Q: What is the target, and where does the binder sit on it?

A: It is a bacterial EndoU nuclease domain-containing protein from Kitasatospora setae, possibly just one domain of it. The site spans helices, strands and loops, and mixes hydrophobic side chains with charged ones, many of them positive.

Q: Here is the target sequence: MLAGNTPVLVHNTGFCLQAANSAVLKAVENPSAFFIKNKHLSFSRGTWAKFDSADIAEVQGWVAQALKSDKAVFMQNGLRDTFKVEVDTGRVIGTQGQTGIRIIVSNDGRVINALPVNP

And here is the starting design, an 86-residue minibinder: GEKEIEKAIKEIIKKYVDKPGELELHLTYLAFTFAKAGQAKEFKKVVKKLISQTTNPIVKEKLNDQLEAANHFEKEFEKERKKKAQ

Backbone model:
């Protein structure tokens, strides 16, 4: 029960949903700091997943909107001190018809990777 | 220092050479970690050295990706230091 004088939420894993939500709230304060690799922009040559935009600021905006979405799913990531957020945006945002975004967020509130995915 | 950066990168390459997606993710996180510690320049120097030494094209590609990552994180942490000093 969290109702009370000084409740403490303790997790036995490296993942805590309250901490993850706090990290996301911090991250979305500065979307221009999101790391989006050039290979995931639409001008990139290759077969990997690409956002359907060549404008990094536009893609950063899509990631910020996804992080704020009530459809965001928070997951433990295999990499220590990070977590994963996957969001089905409901519209096509990838060059191969992807509607979802996978976002890797550090526990200190920074987006360190993002790419389009099929939900 | 540079020796410890090199050791960390080599251990990740050894562990994930056959899993390119995992290799990329772990190396990008190292770039982030060392940039946060103020060691982005040392990290890039070691990465460039390892690029010149590797013959595996997948490893070489993933190491090159980390120069982009380190540059990005270095710039972002530098902005934060300047903003804090103002």
């Amino acid at each position: 029960m969290l109702a009370g004088n000084t409740p403490v939420l303790v997790h036995n894993t490296g993942f805590c949903l309250q901490a993850a939500n706090s990290a996301v709230l911090k991250a979305v304060e500065n979307p221009s700091a999101f790391f989006i690799k050039n290979k995931h922009l639409s001008f990139s040559r290759g077969t990997w997943a690409k956002f359907d935009s060549a404008d990094i600021a536009e893609v950063q905006g899509w990631v910020a909107q996804a992080l704020k979405s009530d459809k965001a799913v928070f997951m433990q990531n295999g990499l220590r001190d990070t977590f994963k957020v996957e969001v089905d945006t409901g519209r096509v945002i990838g060059t191969q018809g992807q509607t979802g975004i996978r976002i890797i967020v550090s526990n200190d509130g920074r987006v360190i990777n993002a790419l389009p995915v099929n939900p | 220092g540079e020796k410890e950066i090199e050791k960390a990168i080599k251990e990740i390459i050894k562990k994930y050479v056959d899993k390119p997606g995992e290799l990329e993710l772990h190396l990008t996180y190292l770039a982030f970690t060392f940039a946060k510690a103020g060691q982005a320049k040392e990290f890039k120097k070691v990465v460039k050295k390892l690029i010149s030494q590797t013959t595996n094209p997948i490893v070489k590609e993933k190491l090159n990706d980390q120069l982009e990552a380190a540059n990005h994180f270095e710039k972002e942490f530098e902005k934060e230091r300047k903003k804090k000093a103002q």

How do they meet?

A: Every structure and binding effect described here is a computational prediction, not a measurement. The binder's helix 2 lies against target residues including K37, L79 and I112, while its helix 4 runs past the target's K39, N38, F35, A33 and R110. Each mutant is compared with the template, the best design so far.

Q: What happens with the swap E68D, in the binder's helix 4?

A: Predicted binding is weaker, so the starting design remains the template. E68 rests against the target's F35 and N38 and hydrogen-bonds to the backbone and side chain of N38. Aspartate has the same charge but is one carbon shorter, and it only grazes those residues. Reach appears to matter here.

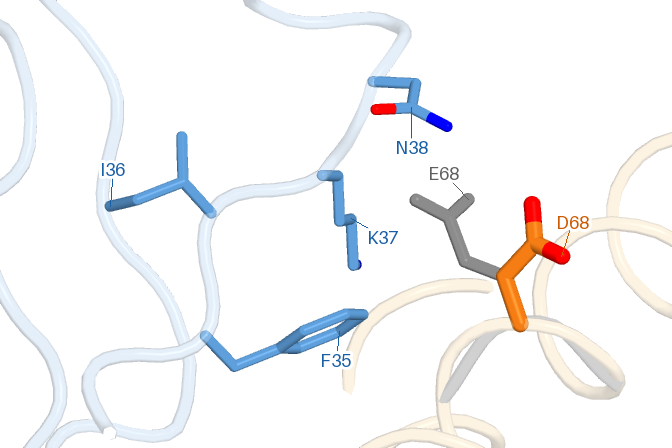
The binder's E68D swap, with the old side chain in gray, the new one in orange and target residues F35, I36, K37 and N38 in blue. The close-ups each come from a single predicted structure, whose polar contacts are dashed; some don't hold up in repeat predictions, and the text doesn't count them.

Q: And F77V, further along that helix?

A: This mutant is also predicted to bind more weakly and is set aside. The binder's F77 ring lies against the target's R110, whereas valine makes no lasting contact with the target. Aromatic rings pair well with arginine's long side chain and flat, charged tip, and valine is probably too small to stand in.

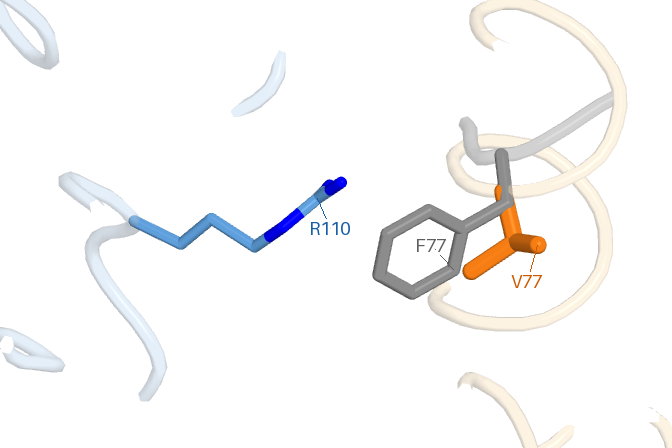
The binder's F77V swap beside the target's R110.

Q: What about L25I in helix 2 together with H72K in helix 4?

A: Predicted binding is much weaker, and neither swap is kept. In the template, L25 touches the target's L79, while H72 sits against the target's F35 and hydrogen-bonds to the backbone of A33. The mutant cannot be placed reliably on the target, so there are no new contacts to read, and this pair alone cannot show which swap is responsible.

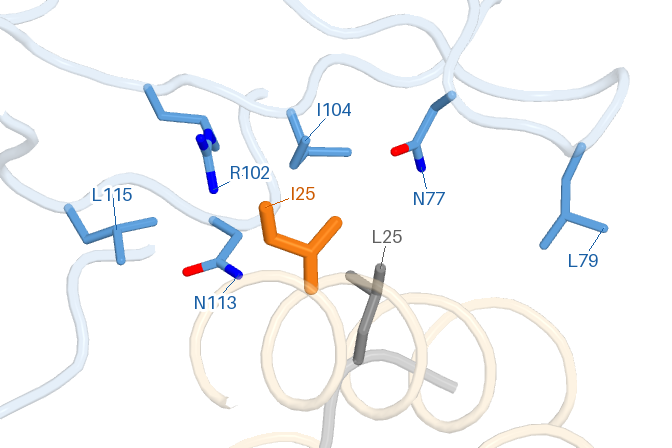
The binder's L25I swap with target residues N77, L79, R102, I104, N113 and L115.

Q: How does K36Y, in helix 2, fare?

A: Predicted binding is about the same, and the template keeps K36. The lysine's salt bridge to the target's D108 gives way to a tyrosine that just brushes R110. Elsewhere, the target's K39 gains a salt bridge from the binder's E61 and packing from its D65. Either those gains offset the loss, or the original bridge contributes little.

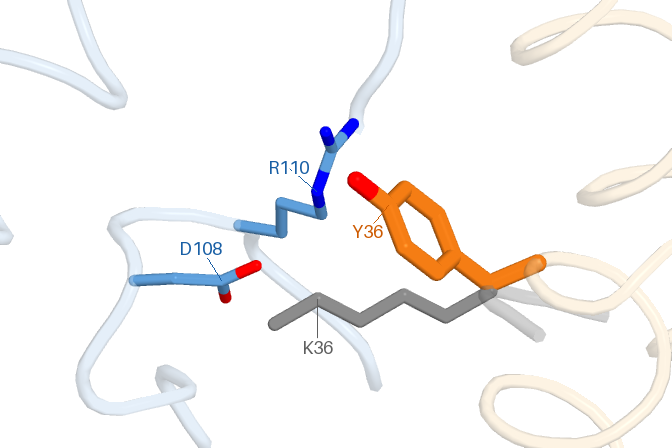
The binder's K36Y swap near the target's D108 and R110.

Q: What does E76A do in helix 4?

A: It makes predicted binding weaker, so E76 stays. The glutamate lies against the target's A33, while alanine loses that contact and only skims R110. A salt bridge between the binder's E61 and the target's K39 appears again, without making up the difference. The missing length, the missing negative charge near R110, or both could explain it.

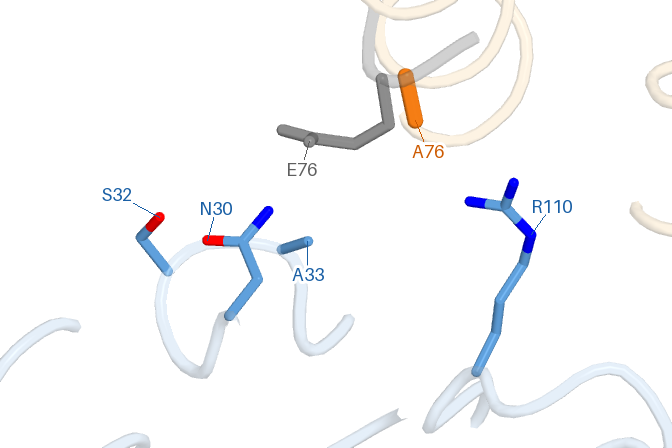
The binder's E76A swap with target residues N30, S32, A33 and R110.

Q: Suppose H26M in helix 2 is combined with E68L?

A: Binding is predicted to be far weaker, and the template is unchanged. The binder's H26 normally touches the target's L79, and E68 hydrogen-bonds to the target's N38, which a leucine side chain cannot do. That is a plausible cost, but the mutant has no dependable bound arrangement, and the effects of the swaps cannot be separated.

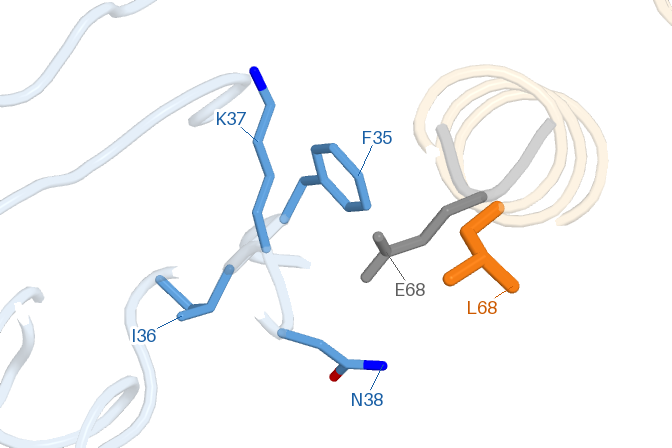
The binder's E68L swap with target residues F35, I36, K37 and N38.

Q: What comes of E76K?

A: Much weaker predicted binding, so it is dropped. E76 rests on the target's A33, but where the lysine mutant would sit is uncertain. Since position 76 is near the target's R110, charge repulsion is a reasonable inference. It fits the pattern that removing the negative charge hurts and reversing it hurts more.

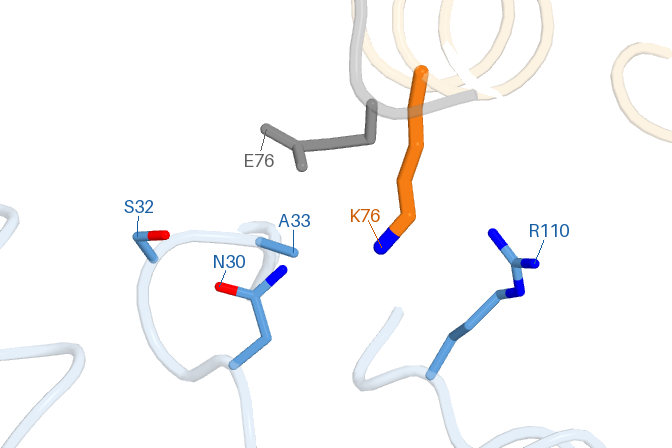
The binder's E76K swap with target residues N30, S32, A33 and R110.

Q: And H72F, in helix 4?

A: Predicted binding is stronger, and this mutant becomes the template. Histidine touches the target's F35 and hydrogen-bonds to the backbone of A33. Phenylalanine gives up that bond but lies across A33, F34 and F35, and the binder's F32 also picks up contact with the target's D108. Broader nonpolar packing seems to suit this hydrophobic patch better than the hydrogen bond does.

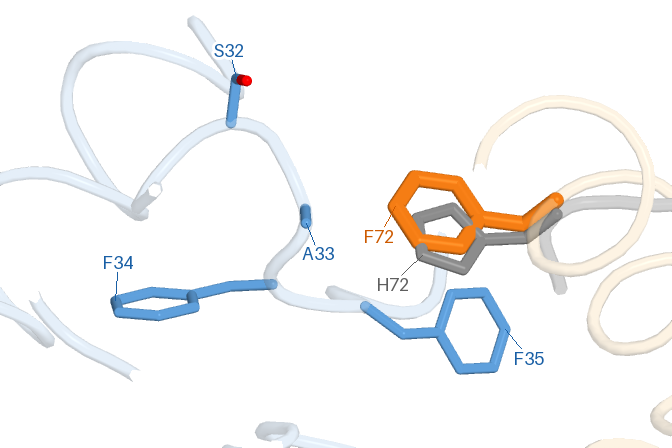
The binder's H72F swap with target residues S32, A33, F34 and F35.

Q: How does F77Y compare with that template?

A: Predicted binding is essentially unchanged, so the swap is not adopted. Tyrosine keeps the ring against the target's R110, and its hydroxyl allows hydrogen bonds to D108 and R110. However, the binder's F32 loses contact with those same residues, and contacts shift around its T28 and Y29. The gains and losses may cancel.

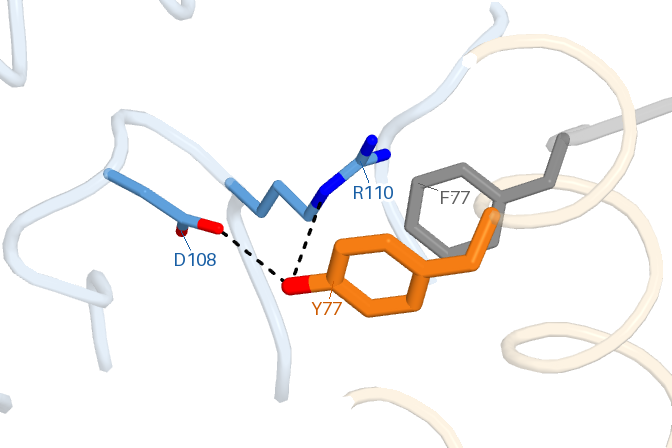
The binder's F77Y swap beside the target's D108 and R110.

Q: What about Y29H, in helix 2?

A: Predicted binding holds about level, and the template stays as it is. Tyrosine touches the target's L79, D81, T82 and I112. The smaller histidine keeps L79 and T82, and trades the others for packing against R80 and a hydrogen bond to its backbone. Either ring seems acceptable beside this target loop.

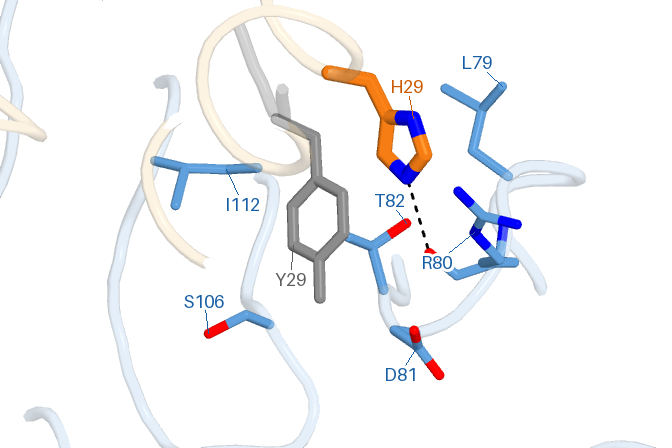
The binder's Y29H swap with target residues L79, R80, D81, T82, S106 and I112.

Q: And E24Y, in the same helix?

A: Predicted binding is far weaker, so E24 is retained. The glutamate forms salt bridges with the target's K37 and K39, whereas tyrosine merely leans on K37. A neutral ring cannot balance those neighbouring positive charges, which likely explains the size of the loss.

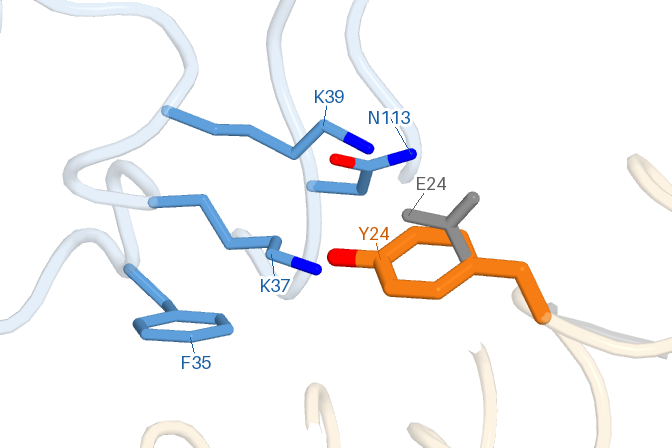
The binder's E24Y swap with target residues F35, K37, K39 and N113.

Q: What is the effect of E68Q?

A: The mutant is predicted to bind more strongly, so the template now carries H72F and E68Q. Glutamine preserves the contacts with the target's F35 and N38, and adds packing against K37 and a hydrogen bond to the backbone of I36. The binder's E61 also gains contacts with the target's K39 and W48. Glutamine has the reach that aspartate lacks and, unlike glutamate or leucine, can donate hydrogen bonds from its side chain, which probably suits this stretch of backbone.

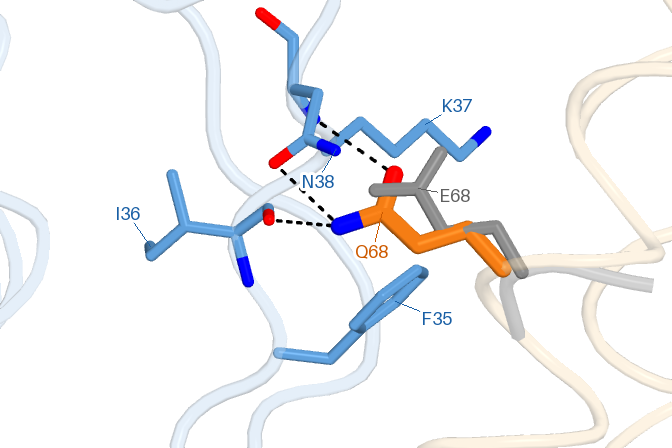
The binder's E68Q swap with target residues F35, I36, K37 and N38.

Q: What does L25I do on its own?

A: It leaves predicted binding much weaker, and leucine stays. L25 touches the target's G78 and L79, while isoleucine touches only L79. That small difference hardly explains so large an effect, though branching next to the backbone may fit poorly here. This swap could have been enough to account for the earlier result with H72K.

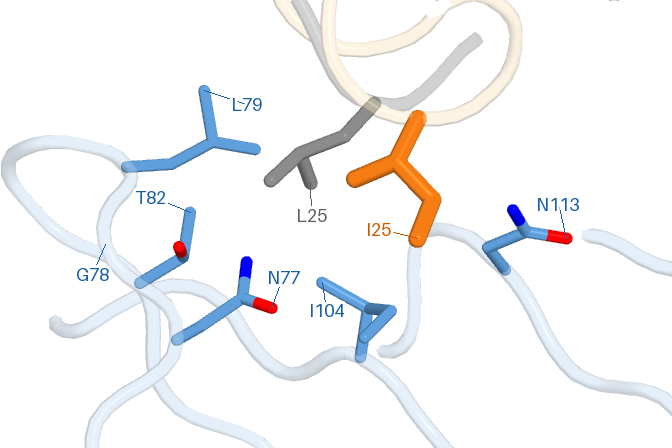
The binder's L25I swap with target residues N77, G78, L79, T82, I104 and N113.

Q: How about Y29R?

A: Predicted binding is weaker, and the swap is discarded. In this template, Y29 lies against the target's L79, D81 and T82. Arginine leaves those for the target's R80, bringing like charges together. Repulsion and the loss of ring packing probably both contribute, since histidine, a mostly neutral ring, is tolerated.

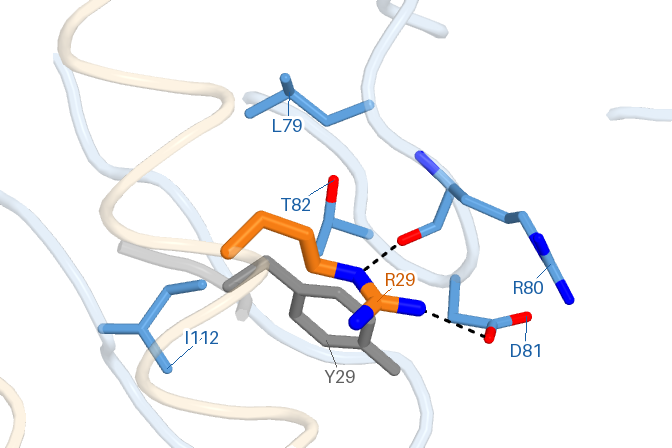
The binder's Y29R swap with target residues L79, R80, D81, T82 and I112.

Q: And Y29H together with F77Y?

A: Predicted binding is stronger, and both swaps enter the template. H29 keeps tyrosine's contact with the target's L79 and exchanges D81 and T82 for packing and a backbone hydrogen bond at R80. Y77 still rests on the target's R110 and adds hydrogen bonds to it and D108, while the binder's K36 loses its salt bridge to D108. Each swap alone made little difference, but that was before E68Q, so the gain could come from their pairing, from the Q68 background, or from both.

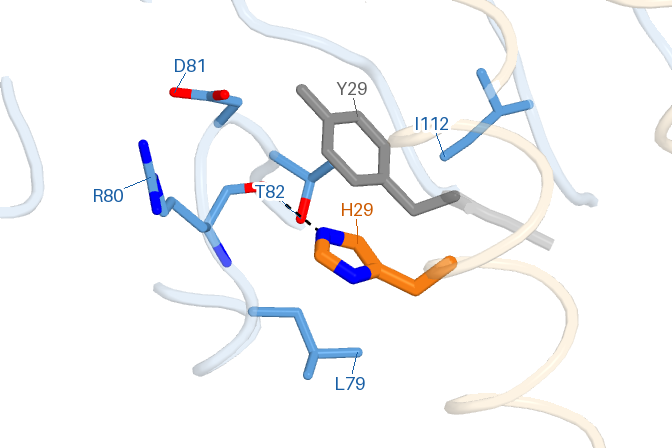
The binder's Y29H swap with target residues L79, R80, D81, T82 and I112.

Q: What happens with D65Q and Y77E, both in helix 4?

A: Predicted binding becomes much weaker, so neither is kept. The binder's D65 packs and forms a salt bridge with the target's K39, which glutamine scarcely reaches. E77 forms a salt bridge with the target's R110 but lacks tyrosine's packing and its hydrogen bond to D108. The binder's E61 and E76 also lose their bridges to K39 and R110, respectively. The damage cannot be assigned to one swap.

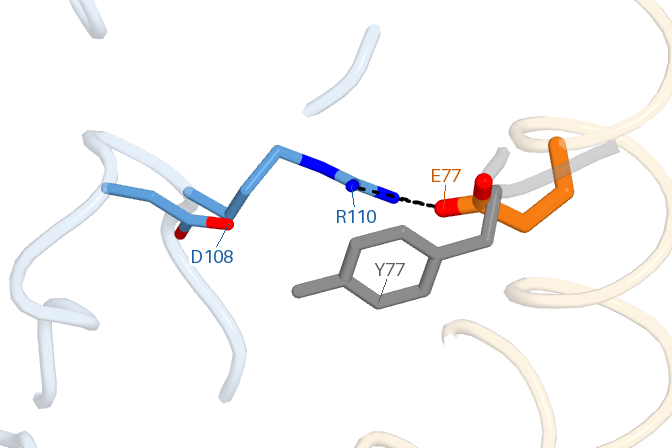
The binder's Y77E swap beside the target's D108 and R110.

Q: Which design is best overall?

A: The one carrying Y29H, E68Q, H72F and F77Y. Its predicted binding is much stronger than the starting design's, and its interface is modelled with confidence.

Its sequence is: GEKEIEKAIKEIIKKYVDKPGELELHLTHLAFTFAKAGQAKEFKKVVKKLISQTTNPIVKEKLNDQLQAANFFEKEYEKERKKKAQ

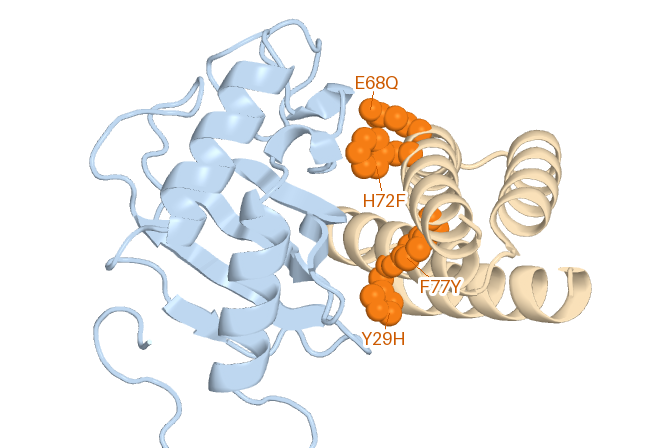
The whole final complex, with the target in pale blue, the binder in pale orange and the side chains that differ from the start as orange spheres.

Q: So what does this target want from a binder?

A: The predictions favor acidic side chains facing the target's positive ones: binder E24 at K37 and K39, E61 and D65 at K39, and E76 and E80 at R110. They also favor aromatic packing, with binder F72 across the target's A33 to F35. The binder's F32 and F73 cover the target's I112, though no swap tests them.

At binder position 68 they favor glutamine, long enough to reach the target's backbone and able to donate hydrogen bonds. Position 25 prefers leucine to isoleucine, and positions 29 and 77 do best with rings that also hydrogen-bond, histidine and tyrosine together.

They disfavor removing the acid at binder position 24 or 76, placing a positive charge at 29 or 76 near the target's arginines, and shortening the side chain at 68 or 77.